# A helical minibinder against a 2OG-Fe(II) oxygenase

The starting design was a 63-residue minibinder whose two helices and connecting loop lay across a loop-rich surface of a 2OG-Fe(II) oxygenase from an Alphaproteobacteria bacterium.

Target: MSELPGPPIPTFVVWENAFTPDELDKLIAFGDGLAADTATLKSADSDGAIRLDIRVTQTAWMPPSEQSKWIYDRVQRVARNLNDKSYEFDLRGFSENFQYTIYHGTEGGHYDWHVDHGPLKQQRKFSISVQLSDASDYEGCDLEFHAGNKIETAPRTRGAVIAFPSYVLHRVTPCTRGTRKALVAWTTGPKLR

Starting design: MDKLKEAFLKFVLAMEVLEFLEQDYDPKRAPKGYFFRIIKIRKKNAKDLFEEFLKEVEKEAKQ

Folding the sequences together gives this model.
């Protein structure tokens, strides 16, 4: 086979002007008021099986509500546009609540190499991360993607919407200073064609 | 802990992705070729990660 048909399939795509600064402030204020839990995964489980997903984050579920509707509507519109330009998923909205995530430098917040799509998460087709913190508020904590034989790094620009297929291997590197806040969402859709 | 473990995990995850993508394909829908383009790219990704793993094994053997 000589070449792949059609345009290249990018590892991830970015939309940088989806939110105004005031909208980002409003989103963070709402997210900070949500009930937070700690999401922690270890590299191996207690029975000795090799599980290498390591996650240290503070999370809060952001369900659809009158207060979050504008967030859901904006993310859905951006995700549809990014998909239409770069991918061919049949997006059918969100089957999961959005996740408001916080990575703290004081605890080395991170999420090691993983995929969002899997046997327990087969509904996930398109993953979305909204960069909420200003890049100057933290160090480390880069969103990295494994693109074949190299690593690609997402921009740190506040308000950037980063979207990628849920089967793409990615991580958030350790946060070494400050705090990175992000909003994470996953679209659903029918089986691939 | 360590480059070898990380390389192995990435390879295992890439192989699991291939399995799940094959289960997430619907041949009854009119094909656009997109699934097969995805699979081809993911197979190359898994091969690259296996080669990375082998390089880390070689490094450990030389210590």
């Amino acid at each position: 086979m000589s070449e792949l048909p059609g345009p290249p399939i990018p590892t991830f795509v970015v939309w940088e002007n989806a939110f105004t600064p005031d909208e980002l402030d409003k989103l963070i204020a709402f997210g900070d008021g949500l009930a937070a839990d700690t999401a922690t995964l270890k590299s191996a489980d207690s029975d000795g099986a090799i599980r290498l997903d390591i996650r240290v984050t503070q999370t809060a579920w952001m369900p659809p509500s009158e207060q979050s509707k504008w967030i859901y509507d904006r993310v859905q519109r951006v995700a549809r546009n990014l998909n239409d330009k770069s991918y061919e998923f049949d997006l059918r909205g969100f089957s999961e609540n959005f996740q408001y995530t916080i990575y703290h430098g004081t605890e080395g917040g991170h999420y090691d190499w993983h995929v969002d799509h899997g046997p327990l998460k087969q509904q996930r087709k398109f993953s979305i991360s909204v960069q909420l913190s200003d890049a100057s508020d933290y160090e480390g904590c880069d969103l990295e993607f494994h693109a074949g034989n190299k690593i690609e790094t997402a921009p740190r620009t506040r308000g950037a919407v980063i979207a990628f297929p849920s089967y793409v291997l990615h991580r958030v590197t350790p946060c070494t200073r400050g705090t990175r806040k992000a909003l994470v969402a996953w679209t659903t859709g029918p089986k691939l064609r | 802990m360590d480059k070898l473990k990380e390389a192995f995990l990435k390879f295992v995850l890439a192989m699991e992705v291939l399995e799940f993508l094959e289960q997430d394909y619907d041949p009854k829908r009119a094909p656009k070729g997109y699934f097969f383009r995805i699979i081809k790219i993911r197979k190359k990704n898994a091969k690259d990660l296996f080669e990375e793993f082998l390089k880390e094994v070689e490094k450990e053997a030389k210590q």

On the binder's first helix, Glu6, Lys10 and Leu13 covered target Trp113, His146 and Leu169, while Val17 and Leu21 met target Tyr167. The end of that helix and the loop ran along the target's C-terminal tail, Lys191 to Arg193. The second helix reached the target's N-terminal segment through Tyr34, Arg37, Lys40 and Ile41.

All structures and outcomes here were computed, and none was measured at the bench. Each trial applied swaps to the best design so far, called the reference.

## Trial 1: D24N, Y25F

With D24N and Y25F, predicted binding was sharply reduced. Binder Asp24, ending the first helix, had formed a salt bridge with target Lys125, and loop residue Tyr25 had rested on target Arg193. The swaps removed a charge and a hydroxyl, but the variant could not be placed reliably, leaving the cause unclear.

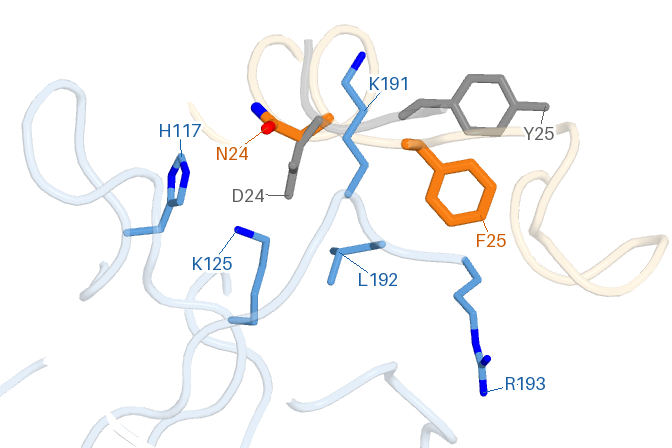
D24N and Y25F near target Lys125, Leu192 and Arg193, with old side chains in gray, new ones in orange and target residues in blue. The close-ups each come from a single predicted structure, whose polar contacts are dashed; the discussion ignores those that don't recur across predictions.

## Trial 2: D24N, Y25F, F36A

D24N and Y25F were joined by F36A, and the modelled interface deteriorated badly against the starting design. Phe36, on the binder's second helix, had no lasting contact with the target. Trimming it did not rescue the other swaps, and the binder's position was again uncertain.

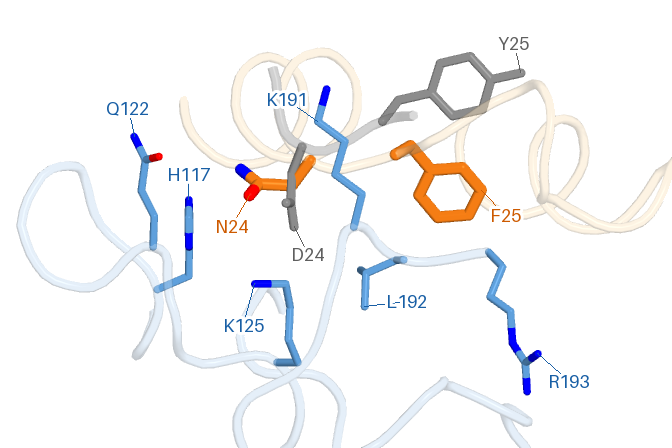
D24N and Y25F beside target Gln122, Lys125 and Arg193.

## Trial 3: R37M, K40V

R37M with K40V was expected to reduce affinity greatly. On the second helix, Arg37 had hydrogen-bonded to the backbone of target Pro5 and Pro7, and Lys40 had leaned on target Leu4. Methionine cannot donate hydrogen bonds from its side chain, which may help explain why no dependable complex emerged.

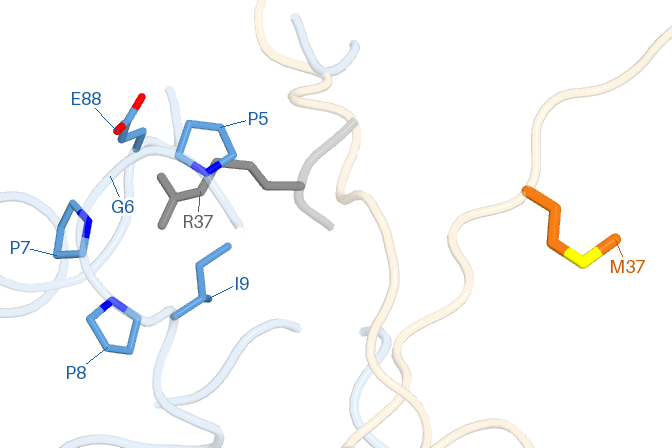
R37M, overlaid on the earlier design's pose, near target Pro5, Gly6 and Pro7.

## Trial 4: Q23K, Y25F

Pairing Q23K with Y25F left predicted binding much reduced. Binder Gln23 had grazed target Gln122 and Lys191, and lysine brushed only the like-charged Lys191. Phe25 lacked the tyrosine's packing against target Arg193, and binder Phe35 lost its backbone hydrogen bond to that residue. A looser hold on the target's tail was a plausible cause.

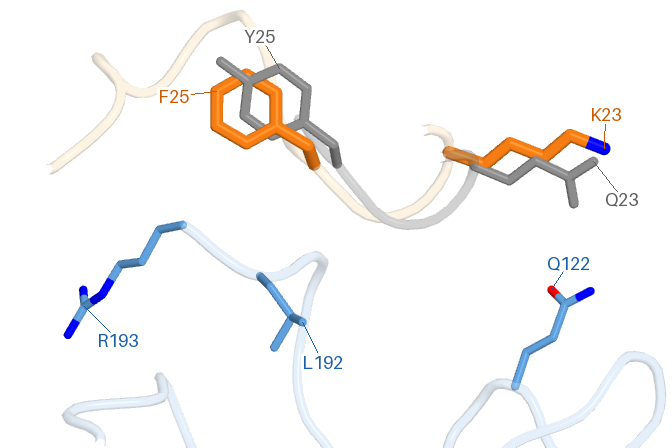
Y25F and Q23K with target Gln122, Leu192 and Arg193.

## Trial 5: L21M, R37Y

After L21M and R37Y, the modelled interface deteriorated severely. Binder Leu21 had sat against target Tyr167, and Arg37 along target Pro5 to Pro7. Methionine is more flexible than leucine, and tyrosine may be unable to copy arginine's bonds to the backbone. Without a trustworthy placement, neither idea could be checked.

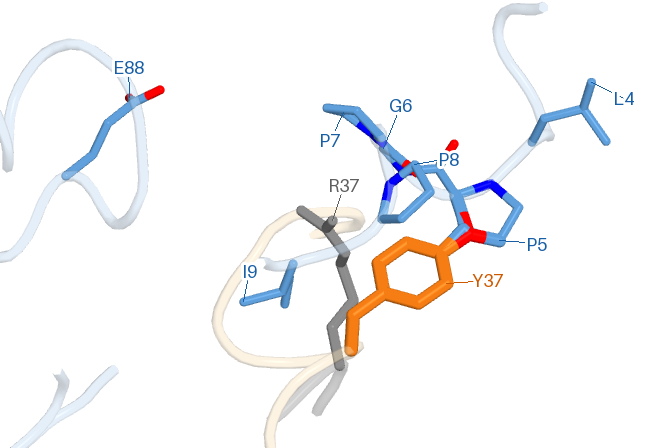
R37Y beside target residues Leu4 through Ile9.

## Trial 6: K5Y, Q23Y

The swaps K5Y and Q23Y greatly reduced predicted binding. Both lay on the first helix, where Lys5 had no persistent partner and Gln23 only skimmed target Gln122 and Lys191. The variant, with its bulky new rings, had no well-defined position on the target. The old contacts did not explain so large a change.

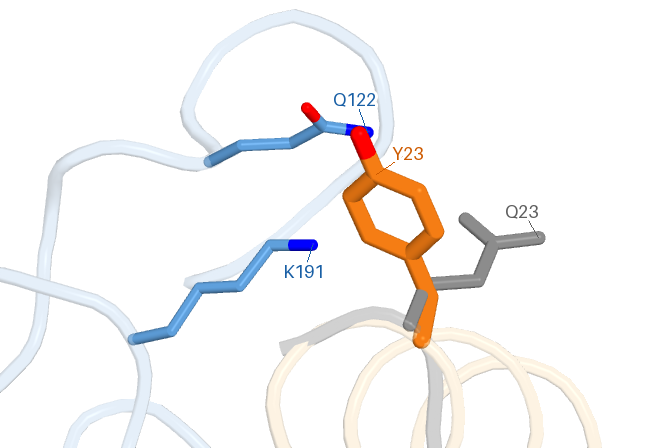
Q23Y near target Gln122 and Lys191.

## Trial 7: L9Y, V17A, I41L

Together, L9Y, V17A and I41L were expected to reduce affinity. The smaller binder Ala17 kept target Val115 but no longer reached Tyr167, while binder Leu41 kept target Ile9 but lost Leu4. Binder Tyr9 stayed peripheral. Thinner hydrophobic packing may have been responsible, along with the loop's lost contacts to target Leu192 and Arg193.

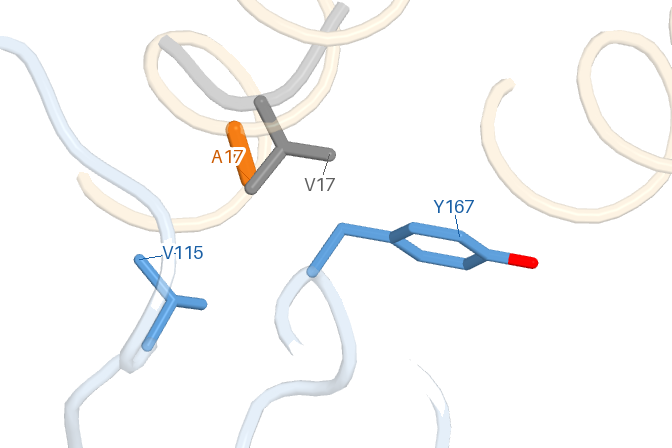
V17A with target Val115 and Tyr167.

## Trial 8: K10L, R37I, E52K

K10L, R37I and E52K made the modelled interface deteriorate drastically. Binder Lys10 had hydrogen-bonded to target His146, which binder Glu52 touched lightly, and Arg37 had bonded to the target's N-terminal backbone. No reliable arrangement was found, possibly because leucine and isoleucine side chains cannot supply those bonds.

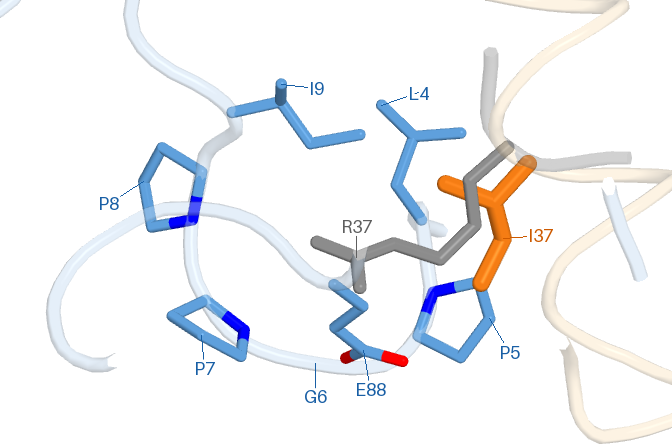
R37I, superimposed on the earlier design's pose, near target Pro5, Pro7 and Ile9.

## Trial 9: Y25F, Y34K, N45L

With Y25F, Y34K and N45L, predicted binding was improved, and this variant became the reference. Tyr34, early in the second helix, had lain against target Ile9, Tyr87 and Glu88. Lysine instead hydrogen-bonded to the backbone of target Tyr87 and Arg193, where the end of the target chain may suit a positive charge.

Binder Phe25 packed against target Leu192 as well as Arg193, and Leu45 settled onto target His146 and Gly148, which asparagine had only grazed. Some tail contacts were lost, including binder Phe35 with target Leu192. Y25F had appeared in poorer variants, suggesting that its companions mattered, but no swap was isolated.

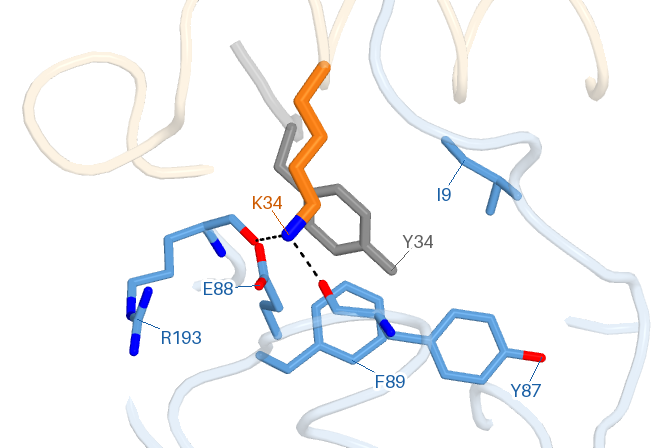
Y34K among target Ile9, Tyr87, Glu88 and Arg193.

## Trial 10: D24N, F36A

D24N and F36A, applied to the new reference, were expected to enhance affinity, and both were kept. Binder Asn24 gave up the salt bridge with target Lys125, hydrogen-bonded to target Gln122 and retained the backbone bond to target Leu192. Binder Phe20 also gained contact with Gln122, while Ala36 stayed off the interface.

The same swaps had fared badly in trial 2. That variant lacked only Lys34 and Leu45, so one or both apparently made the difference.

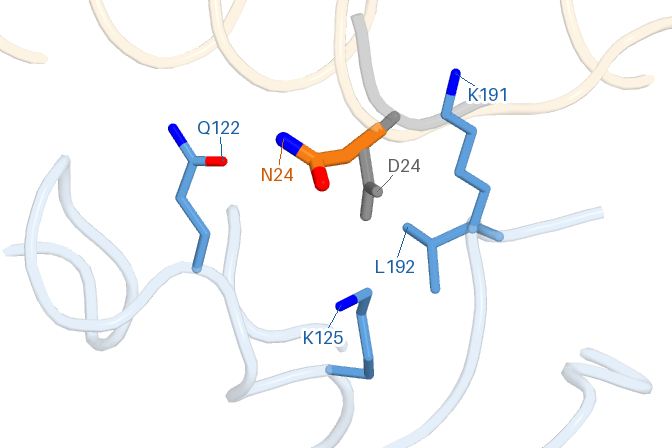
D24N with target Gln122, Lys125, Lys191 and Leu192.

## Trial 11: K10D, L13M, F25L

Introducing K10D, L13M and F25L reduced predicted binding steeply. Binder Lys10 and Leu13 had covered target Trp113 and reached His146 and Leu169 respectively, while Phe25 had lain on the target's tail. A short, acidic aspartate and the loss of an aromatic ring could have weakened both patches, though the complex was too uncertain to show this.

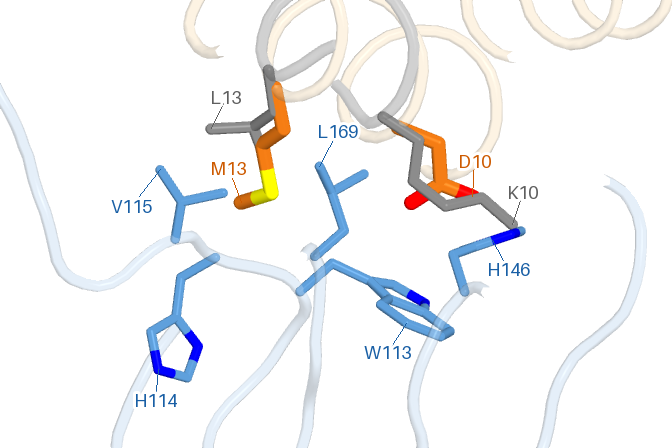
L13M and K10D, laid onto the earlier design's pose, near target Trp113, His146 and Leu169.

## Trial 12: M15L, I39M, R42K

After M15L, I39M and R42K, the modelled interface improved, and all three swaps entered the reference. Binder positions 15 and 39 had no consistent target contact before or after, and Lys42 rested on target Tyr167 as arginine had. Elsewhere, binder Asp48 gained a hydrogen bond to target Asn149, while Leu45 lost target His146. The helices may have settled differently, but the direct contacts did not explain the gain.

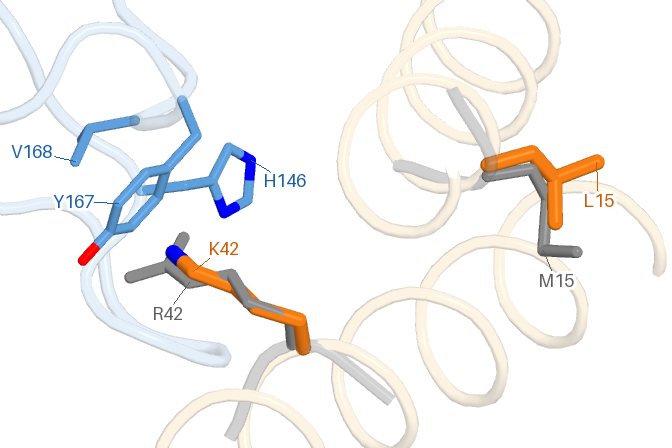
R42K and M15L with target His146, Tyr167 and Val168.

## Trial 13: E16S, A36Y, R37L

E16S, A36Y and R37L were expected to reduce affinity substantially. Binder Ser16 lost glutamate's light contacts around target Val115 and His117, and Tyr36 found no steady partner. Leu37 met target Pro5 and Ile9, whereas Arg37 had by now rested only on target Gly6. Binder Phe20 and Asn24 both let go of target Gln122, which may have outweighed the new packing.

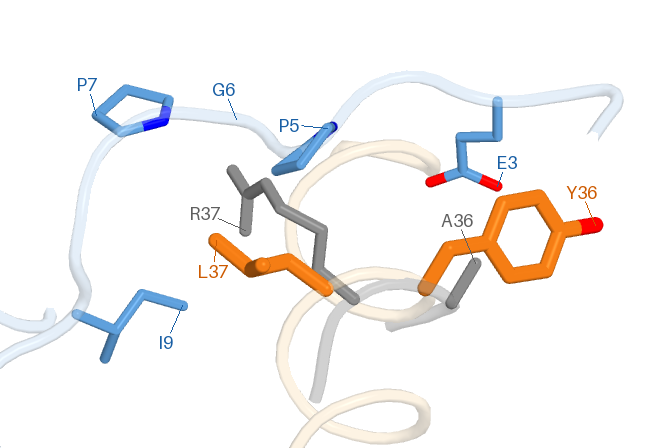
R37L and A36Y near target Pro5, Gly6 and Ile9.

## Trial 14: F20H, K34D, A36Y

With F20H, K34D and A36Y, the modelled interface deteriorated heavily. Binder His20 kept target His117 but traded Gln122 and Tyr167 for Gly118 and Pro119. Asp34 touched target Leu192 but lacked lysine's bonds to the backbone of target Tyr87 and Arg193, as expected when a carboxylate replaces a donor. Either loss could have mattered, while Tyr36 again made no stable contact.

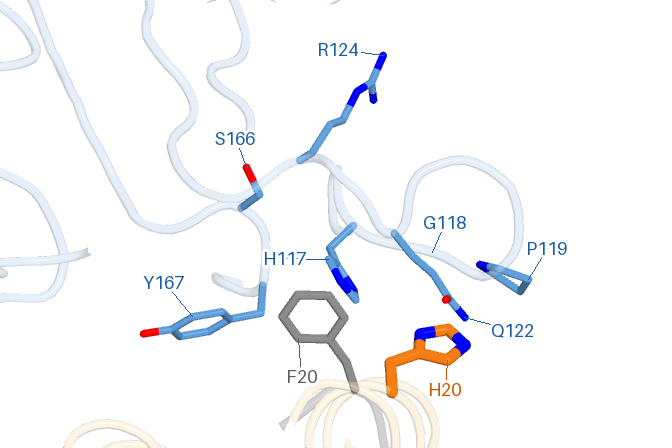
F20H beside target His117, Pro119, Gln122 and Tyr167.

## Trial 15: E16Y, A30D, K34A

The combination of E16Y, A30D and K34A strongly reduced predicted binding. Binder Tyr16 gained packing against target Ile50, Val115 and Gly118, plus a hydrogen bond to His117. However, binder Asp30 and Ala34 both lost target Arg193, and binder Phe20 and Asn24 lost target Gln122. The added contacts apparently could not compensate.

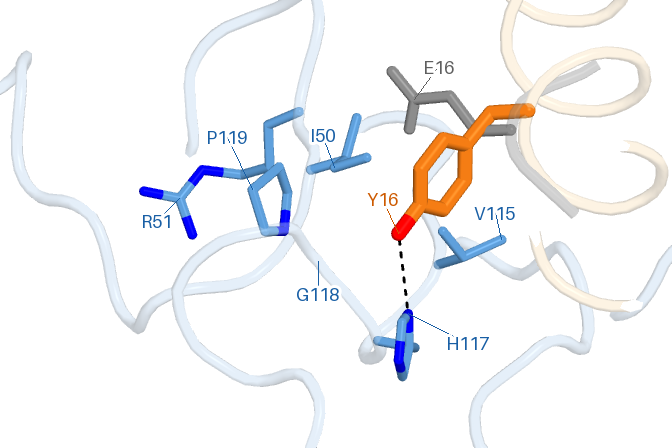
E16Y among target Ile50, Val115, His117 and Gly118.

## Trial 16: L21F, Q23R, A36M

L21F, Q23R and A36M were expected to reduce affinity by a wide margin. Although larger, binder Phe21 lost leucine's contact with target Tyr167, suggesting that the ring fitted poorly. Arg23 only brushed target Lys191, and Met36 had no regular partner. The contacts of binder Phe20 and Asn24 with target Gln122 disappeared again.

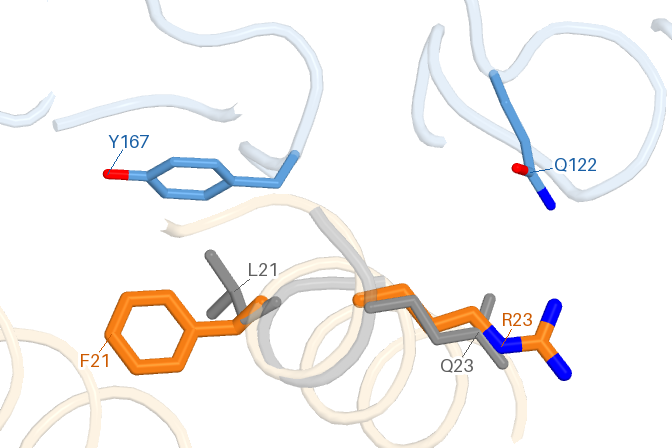
L21F and Q23R near target Gln122 and Tyr167.

## Trial 17: L9V, A30I

When L9V and A30I were made, predicted binding was reduced. Binder Val9 packed against target Leu52, which leucine had only skimmed, and Ile30 stayed on target Arg193. Target Tyr167 gained binder Phe25 but lost binder Ile38. A branched side chain may have shifted the loop, although these mixed changes gave no clear explanation.

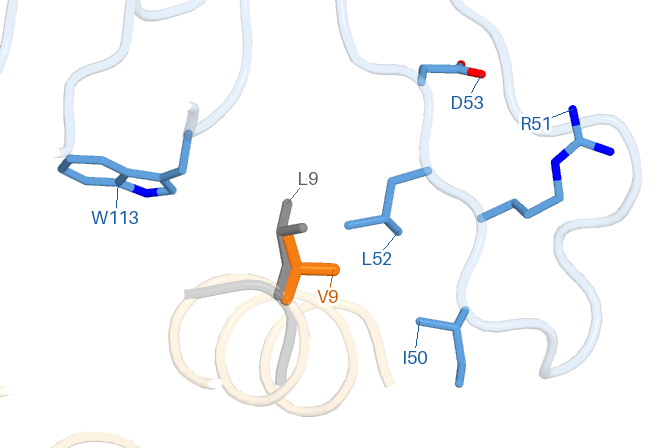
L9V with target Ile50, Leu52 and Trp113.

## Trial 18: L21K, F25M, K34E

Following L21K, F25M and K34E, the modelled interface deteriorated severely. The swaps put a charge where Leu21 had met target Tyr167, removed the ring lying on target Leu192 and Arg193, and reversed the charge of the lysine bonded to the target's backbone. Any of these might explain why the binder could not be positioned with confidence.

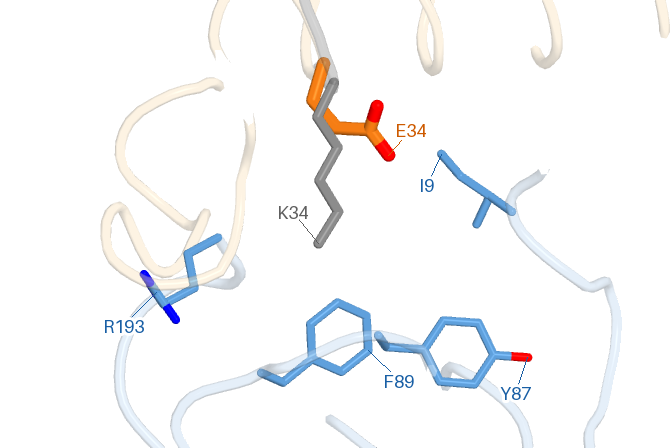
K34E, overlaid on the earlier design's pose, near target Ile9, Tyr87 and Arg193.

## The final design

The best design came from trial 12 and carried M15L, D24N, Y25F, Y34K, F36A, I39M, R42K and N45L. Its interface was modelled with confidence, and predicted binding was greatly improved over the start.

Final design: MDKLKEAFLKFVLALEVLEFLEQNFDPKRAPKGKFARIMKIKKKLAKDLFEEFLKEVEKEAKQ

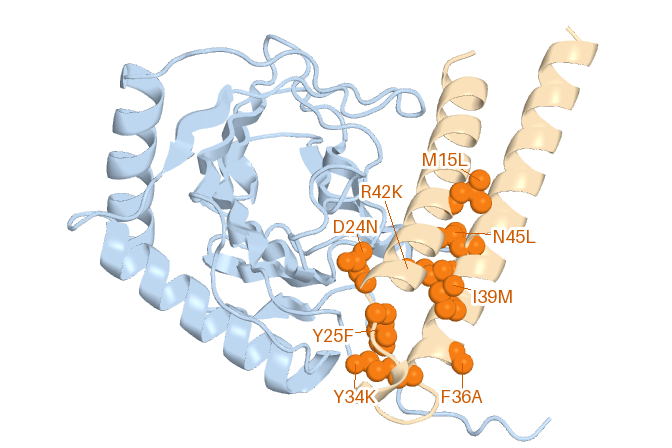
The whole final complex, with the target in pale blue, the binder in pale orange and side chains that differ from the start as orange spheres.

## What this target wants from a binder

Because swaps came in groups, preferences at single positions are inferences. Along the binder's first helix, the predictions favored Glu6 pairing with target Arg171, Lys10 bonding to target His146, and hydrophobic Leu13 on target Trp113 and Leu169. They also favored nonpolar packing around target Tyr167 from binder Val17, Phe20, Leu21 and Ile38, with Lys42 alongside.

At the target's tail, the favored arrangement had backbone hydrogen bonds from binder positions 24 and 26 to target Leu192, an aromatic ring at 25, a small residue at 30, and Arg29 paired with target Asp90. Binder Lys34 donated hydrogen bonds to the target's backbone. With Lys34 and Leu45 present, a neutral amide at 24 bonded to target Gln122, a link missing from several much poorer variants.

The predictions disfavored every variant that replaced binder Lys10, Leu21, Gln23 or Arg37, or put an acid or alanine at position 34. Extra bulk at the edge of the interface never rescued a variant that had lost its established contacts.